Interviewer: The target is an NHR domain-containing protein from Strongyloidea, possibly just one domain of it.

Target sequence: MRNIATRSGSEYTQGYVFTERPIRNNEKIVIEVVGVQQLYKGGLAFGVTCCDPSTLRATDLPDDSSDLIEMPQYWVGIKDIALQPRVNTVLSFWITDSGEVKFEKDHGFPRTVLHVDNSLPLYMYFDLYGSTQAIKMRGKCFNFGTLLETF

Starting minibinder: GKTVTVRITRRQIILEANLPNSNRHFIFGWSGELTDEQIEKLEKALEEFIDELEDEKNREAVRKAAEQLIELLRELREKGEEPEAINIVIEIEN

In silico complex, binder last:
Amino acid sequence: MRNIATRSGSEYTQGYVFTERPIRNNEKIVIEVVGVQQLYKGGLAFGVTCCDPSTLRATDLPDDSSDLIEMPQYWVGIKDIALQPRVNTVLSFWITDSGEVKFEKDHGFPRTVLHVDNSLPLYMYFDLYGSTQAIKMRGKCFNFGTLLETF
Amino acid sequence: GKTVTVRITRRQIILEANLPNSNRHFIFGWSGELTDEQIEKLEKALEEFIDELEDEKNREAVRKAAEQLIELLRELREKGEEPEAINIVIEIEN
Repeated sequence: MRNIATRSGSEYTQGYVFTERPIRNNEKIVIEVVGVQQLYKGGLAFGVTCCDPSTLRATDLPDDSSDLIEMPQYWVGIKDIALQPRVNTVLSFWITDSGEVKFEKDHGFPRTVLHVDNSLPLYMYFDLYGSTQAIKMRGKCFNFGTLLETF
Repeated sequence: GKTVTVRITRRQIILEANLPNSNRHFIFGWSGELTDEQIEKLEKALEEFIDELEDEKNREAVRKAAEQLIELLRELREKGEEPEAINIVIEIEN
């Protein structure tokens, strides 16, 4: 089962993880930080795409996920949605019927972090960088770039 | 500094408010043409974002940026033009 993504210890960028299928409205995508590297800053970037990840290759993706903003099929969220997370930090995302991307960290209050056109089939992506070394996604995912799947 | 920046691409608007003791982001994306209906959705979303800010000075600064953005987008629509890469920077006075 491919639900844990681990970035190589020598790599800093291009740690892409995508949901395996389009997100259903109000479906919670839950990820747990299971590995951190204290020597780096940063954490986790996220966004939304209408690209089916099964059609992508690692070479189709930029080294820095912030550059996805220049590609027509991507809507880029906050680059550092979880700055320096602790192991066992739980992050939840969902898309409402009106296209609001909601975010909740642990037991905090949900907030809107992106507005999207949810009339399209949309996948979420995450980019592990800096201090975030490994995440566990509840559900199946695609891993690209420098990520190694850990069982 | 204390700034509000707005970046517009072909697909999304990013408003970054670098406020005292907080960084806030508002991001609004669309597909296809930016229509009058999308601008109305954007305006409502911005009003909600502004209402959630804790300080009246912060709300006023972000409201200024939001009003300039909406005016720009409506002018582009009246001319039949699409938005291109645009950066708006508003400095916040103490």

Designer: Every structure and effect here comes from computational prediction, not measurement.

Interviewer: Any binding benefit from Leu53→Ile/Ile90→His in the binder?

Designer: No predicted benefit, no harm. Position 53 sits in a loop and position 90 in the fourth strand, and neither holds a steady target contact before or after. Some contacts shuffle elsewhere, but the starting design stays.

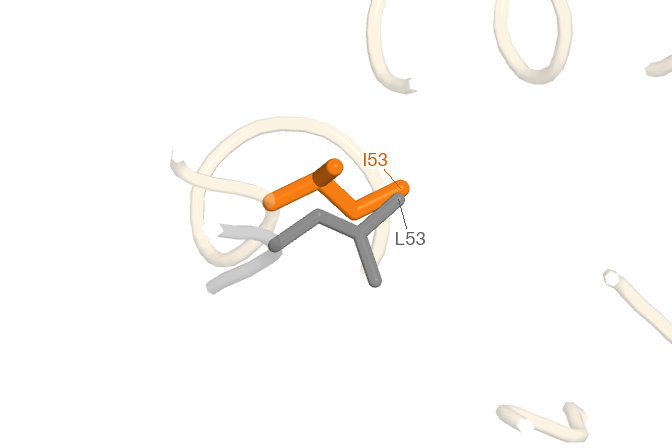
Leu53→Ile, with no target residue near enough to draw; close-ups show old side chains in gray, new ones in orange and target residues in blue. Here and below, any dashes link polar atoms that lie close in one sampled model; the discussion ignores those that don't recur across predictions.

Interviewer: Does Phe26→Tyr/Gly29→Ser confer improved recognition of the target?

Designer: No, predicted recognition worsens sharply. In the binder's third strand, Phe26 rests against target His115, and Gly29 forms a backbone-to-backbone hydrogen bond with it. The candidate has no reliable placement. A side chain at 29 might crowd that pairing, though the added hydroxyl at 26 could also be responsible.

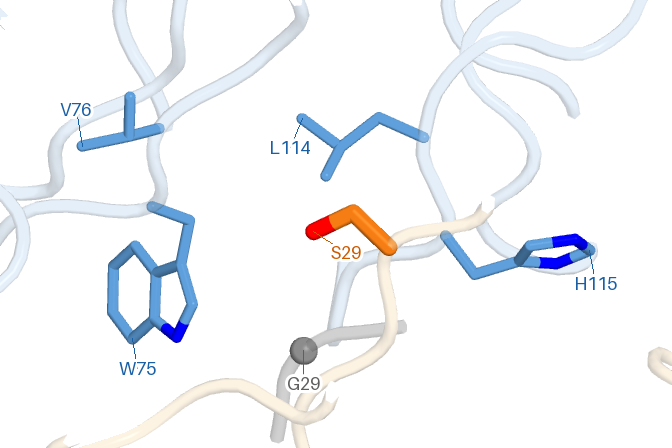
Gly29→Ser, laid onto the earlier pose, with target Trp75, Val76, Leu114 and His115.

Interviewer: Is Gln12→Leu/Trp30→Tyr a neutral change as far as binding goes?

Designer: No, it's predicted to be highly detrimental, and the docking becomes uncertain. Gln12, in the binder's second strand, lies against target Ile69 and Trp75 and hydrogen-bonds to the Val76 backbone. Leucine's side chain cannot make that bond. Binder loop residue Trp30 bonds to target Trp75 through its backbone, which a different ring might reposition.

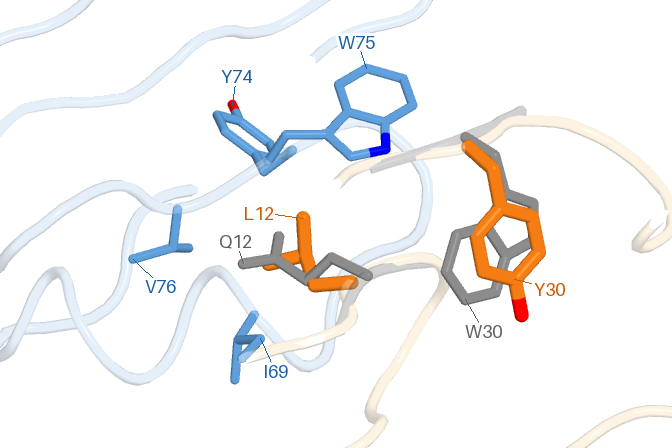
Gln12→Leu/Trp30→Tyr, laid onto the earlier pose, with target Ile69, Tyr74, Trp75 and Val76.

Interviewer: How would you describe the impact of Ile8→Val/Asn58→Asp on binding?

Designer: Positive, most likely. Both replacements are carried forward in the best design so far. Position 8 in the first strand loses a methyl group, and position 58 in the second helix gains a negative charge. Neither steadily touches the target before or after, so contacts don't explain the gain.

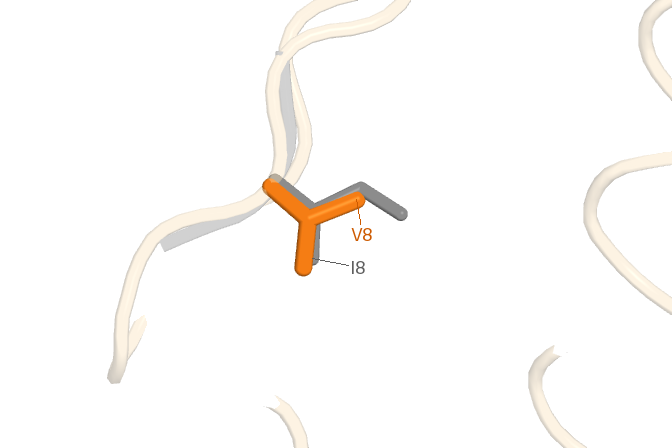
Ile8→Val, with no target residue near enough to draw.

Interviewer: Any binding benefit from Gln12→Phe/Ser31→His?

Designer: None. It's a major predicted liability, leaving no dependable binding arrangement. Phenylalanine cannot reproduce Gln12's hydrogen bond to target Val76. Ser31, in a binder loop, touches and hydrogen-bonds to target Asp117, and histidine may be too large for that spot.

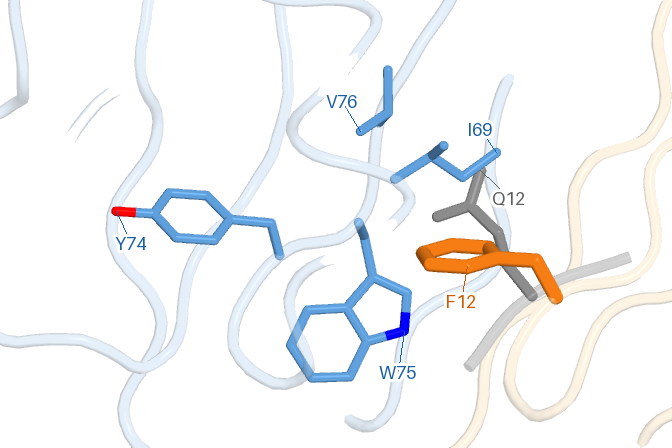
Gln12→Phe with target Ile69, Tyr74, Trp75 and Val76.

Interviewer: Does Ile27→Lys/Ala45→Asp confer improved recognition?

Designer: No, modelled recognition is far poorer, with no convincing fit. Ile27, in the binder's third strand, nestles against target Gly77, Ile78 and Leu114 while its backbone pairs with His115. Lysine would bring charge into that nonpolar patch. Ala45, in the binder's first helix, only grazes target His115, and aspartate adds bulk and charge there.

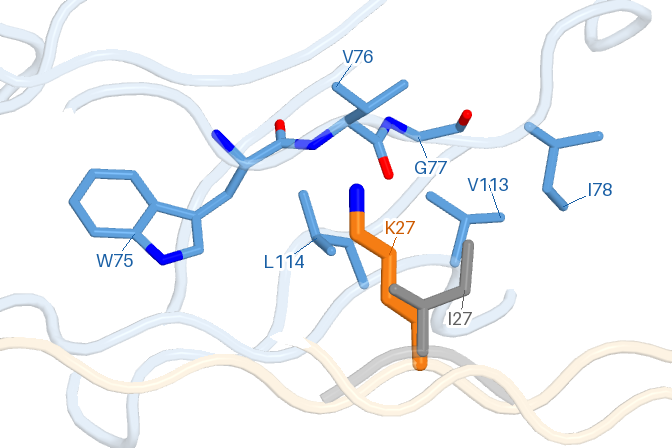
Ile27→Lys, laid onto the earlier pose, with target residues including Gly77, Ile78 and Leu114.

Interviewer: Is Arg7→Lys/Gln38→Lys neutral for binding?

Designer: No, it's predicted to be detrimental. Arg7, in the binder's first strand, leans on target Ile69 and forms a salt bridge with Glu70. Lysine keeps the charge but neither contact, perhaps because it lacks arginine's reach and broad tip. In the first helix, position 38 loses its faint touch on target Asp117. Binder Arg11 and Gly29 gain contacts with target Tyr74, but Thr9 lets go of target Ile69.

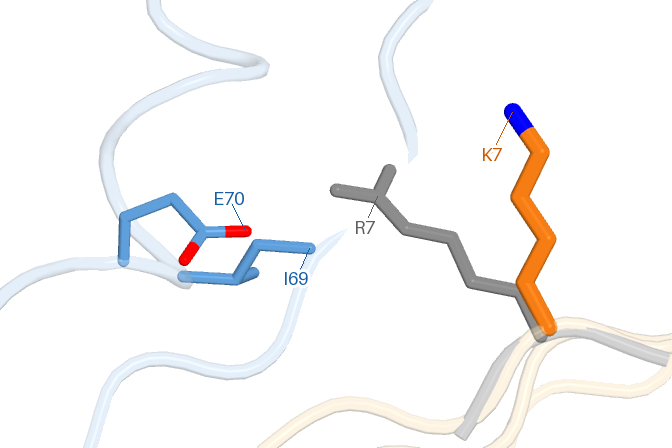
Arg7→Lys with target Ile69 and Glu70.

Interviewer: How would you describe the impact of Gln12→Arg/Phe26→Asn?

Designer: Strongly negative, most likely. The binder shifts on the target. Arg12 lies against target Pro72, while Asn26, far from the old phenylalanine's contact with His115, takes over Gln12's partners, touching Ile69 and Trp75 and hydrogen-bonding to Val76. These new contacts apparently don't make up for the original alignment.

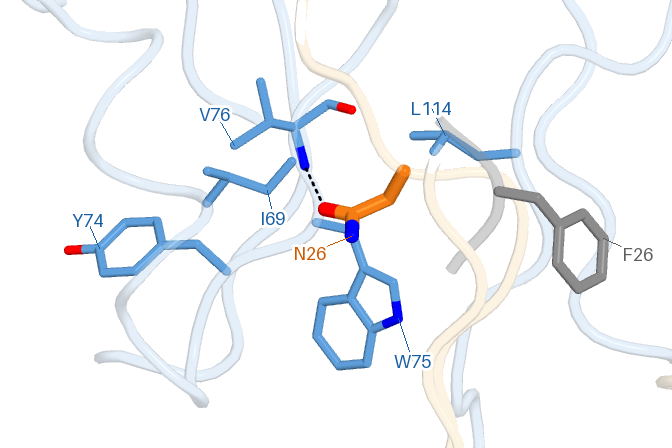
Phe26→Asn, with the old binder laid onto the new pose, beside target Ile69, Trp75, Val76 and Leu114.

Interviewer: Any binding benefit from Phe28→Met/Glu48→Arg?

Designer: None is predicted. It's a severe liability, and the binder's position becomes unclear. Glu48, in the binder's first helix, sits near the like-charged target Glu100, so arginine could in principle relieve repulsion. But third-strand Phe28 presses on target His115, and flexible methionine may be a poor substitute for its flat ring. The two effects can't be separated.

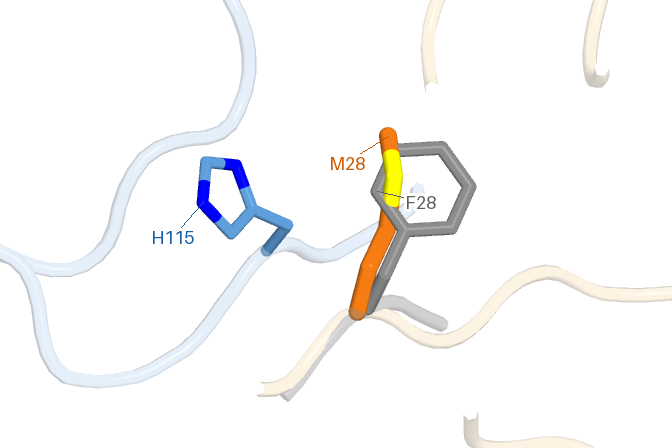
Phe28→Met with target His115.

Interviewer: Does His25→Leu/Ile27→Tyr improve recognition?

Designer: No, computed recognition falls steeply. His25, in the binder's third strand, rests on target Ile78, which leucine only brushes. Tyr27 keeps isoleucine's contacts and adds target Val76, while binder Ser31 and Ala45 settle against target Leu120 and His115, respectively. The contacts don't readily explain so large a loss, and extra ones need not mean a better fit.

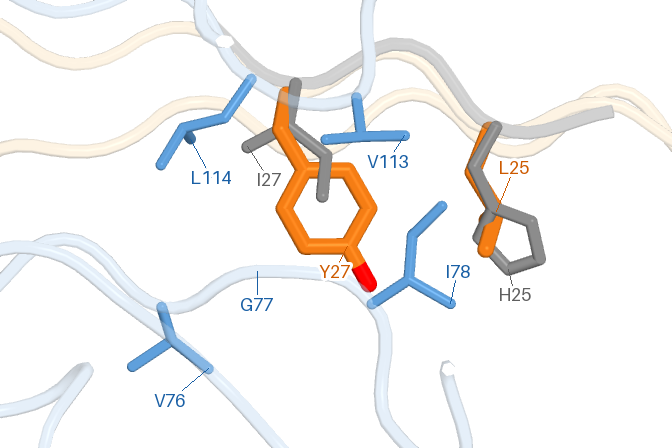
His25→Leu/Ile27→Tyr with target Val76, Gly77, Ile78 and Leu114.

Interviewer: Is Phe26→Leu/Ala45→Trp a neutral change?

Designer: No, it's expected to be very damaging, with no trustworthy pose. Both binder positions border target His115. Leucine removes the aromatic face at 26, while tryptophan puts a large ring where alanine makes only glancing contact. Lost packing, crowding or both could be the cause.

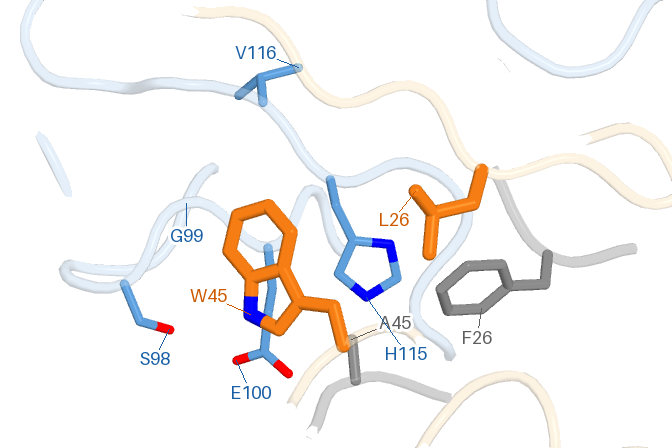
Phe26→Leu/Ala45→Trp with target residues including Glu100, His115 and Val116.

Interviewer: What is the impact of Gln12→Tyr/Ser31→Ile on binding?

Designer: Very negative, most likely, and no clear docking emerges. Tyrosine can hydrogen-bond, but its geometry may not suit the target Val76 backbone as glutamine's does. Isoleucine removes the Ser31 hydroxyl and would set a greasy group beside the target's charged Asp117.

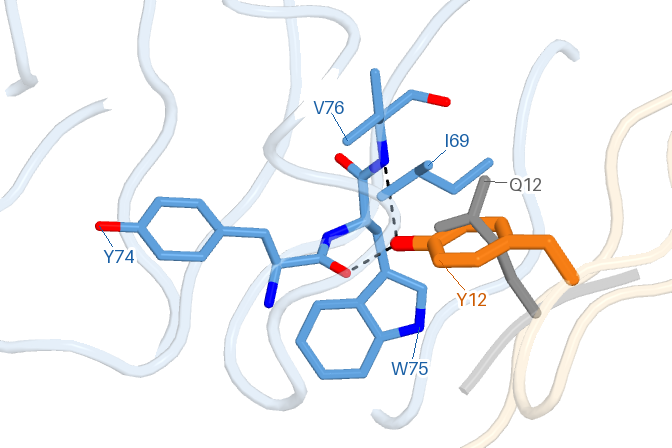
Gln12→Tyr with target Ile69, Tyr74, Trp75 and Val76.

Interviewer: Any binding benefit from His25→Asp/Phe28→Ser?

Designer: None. The predicted cost is large, and the complex is poorly defined. The binder's third strand gives up two rings, one against target Ile78 and one against His115. Small polar side chains probably cover those surfaces poorly.

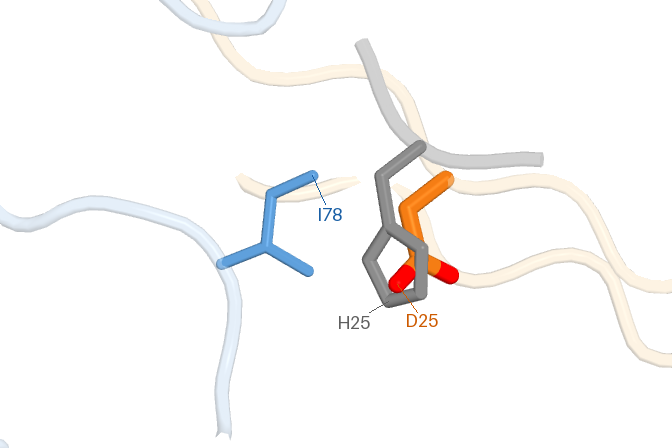
His25→Asp with target Ile78.

Interviewer: Does Gln12→Arg/Ser31→Gly confer improved recognition?

Designer: No, predicted recognition deteriorates badly, without a credible placement. Arginine is longer than glutamine and charged, so it may not fit beside target Ile69 and Trp75. Glycine removes the side chain that bonds to target Asp117 and may loosen the binder's loop.

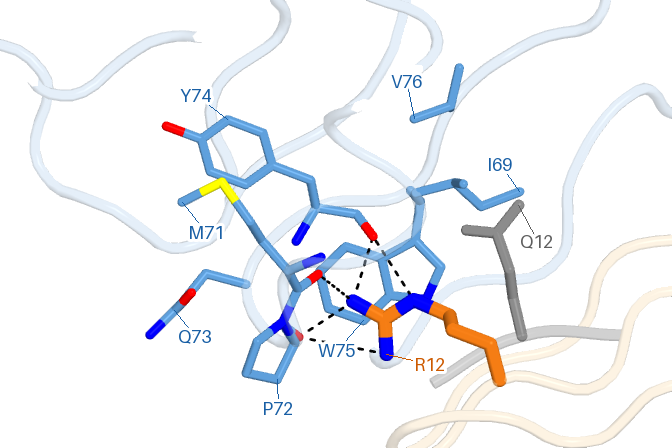
Gln12→Arg with target residues including Ile69, Pro72, Trp75 and Val76.

Interviewer: Is Ile27→Phe/Trp30→Val neutral as far as binding goes?

Designer: No, it's modelled as highly detrimental, leaving the pose in doubt. Phenylalanine stays nonpolar, but its shape may suit target Gly77, Ile78 and Leu114 less well. Valine could still offer position 30's backbone bond to target Trp75, though losing the big ring may alter the binder's loop.

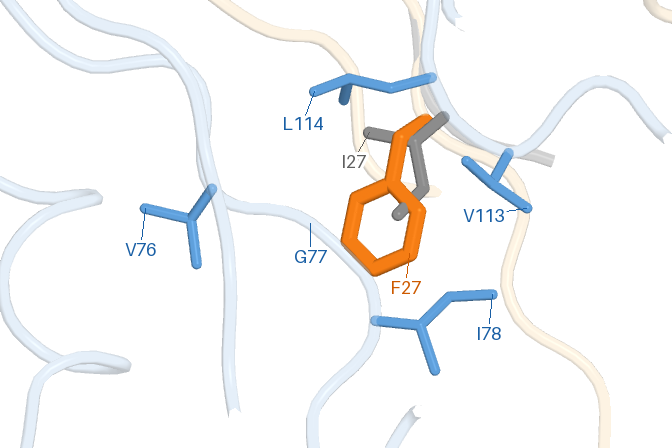
Ile27→Phe with target Val76, Gly77, Ile78 and Leu114.

Interviewer: How would you describe the impact of Gln12→Glu/Ile27→Val?

Designer: Heavily negative, most likely, with no reliable docking despite such small changes. Glutamate keeps glutamine's shape but loses its hydrogen-bond donor, presumably needed for the target Val76 backbone. Valine has one carbon fewer to set against target Ile78 and Leu114.

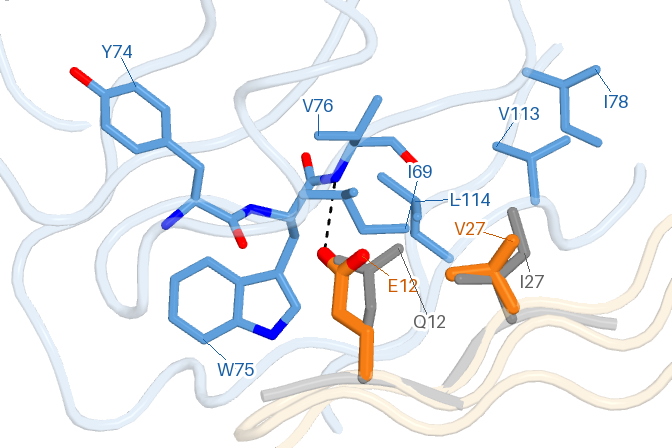
Gln12→Glu/Ile27→Val with target residues including Ile69, Val76, Ile78 and Leu114.

Interviewer: Any binding benefit from Ala65→Val/Ala85→Gly?

Designer: Yes, a predicted benefit, and both replacements are kept. Position 65 in the second helix gains bulk, and position 85 in the fourth strand gains flexibility. Neither has a steady target contact before or after. An effect on the binder's own fold is possible, but the contacts offer no explanation.

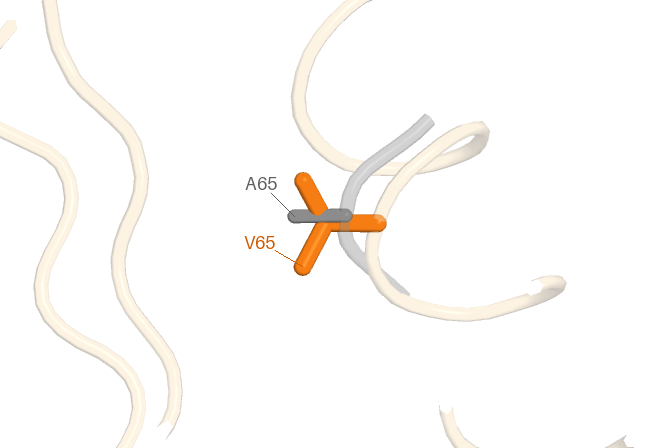
Ala65→Val, with no target residue near enough to draw.

Interviewer: Which design comes out best overall?

Designer: That last candidate, carrying Ile8→Val/Asn58→Asp/Ala65→Val/Ala85→Gly. Its predicted binding is far better than the starting design's, and its interface is modelled with confidence.

Final sequence: GKTVTVRVTRRQIILEANLPNSNRHFIFGWSGELTDEQIEKLEKALEEFIDELEDEKDREAVRKVAEQLIELLRELREKGEEPEGINIVIEIEN

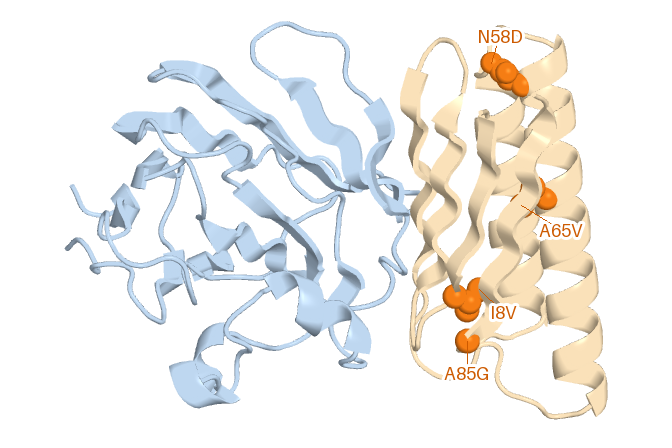
The final complex, with the target pale blue, the binder pale orange and side chains that differ from the start as orange spheres.

Interviewer: What does this target want from a binder?

Designer: The predictions favor a strand whose backbone pairs with target His115 through binder positions 27 and 29. Along it, they favor histidine at 25 against target Ile78, aromatic rings at 26 and 28 against His115, a branched nonpolar isoleucine at 27 against Gly77, Ile78 and Leu114, and glycine at 29.

Next come Trp30, whose backbone bonds to target Trp75, and a small hydroxyl side chain at 31 for target Asp117. A neutral amide at 12 bonds to target Val76 and joins binder Thr9 and Ile14 around target Ile69. Binder Arg10 and Arg11 cover target Pro72. Arginine looks preferable to lysine at 7, although its salt bridge is absent from the final model.

The predictions argue against changing size or charge at positions 12 and 25 to 31, or enlarging Ala45. Replacements came in pairs, so each individual preference is an inference, and the value of relieving binder Glu48's clash of charge with target Glu100 remains unknown. The predicted gains come from modest changes away from the interface that leave these side chains in place.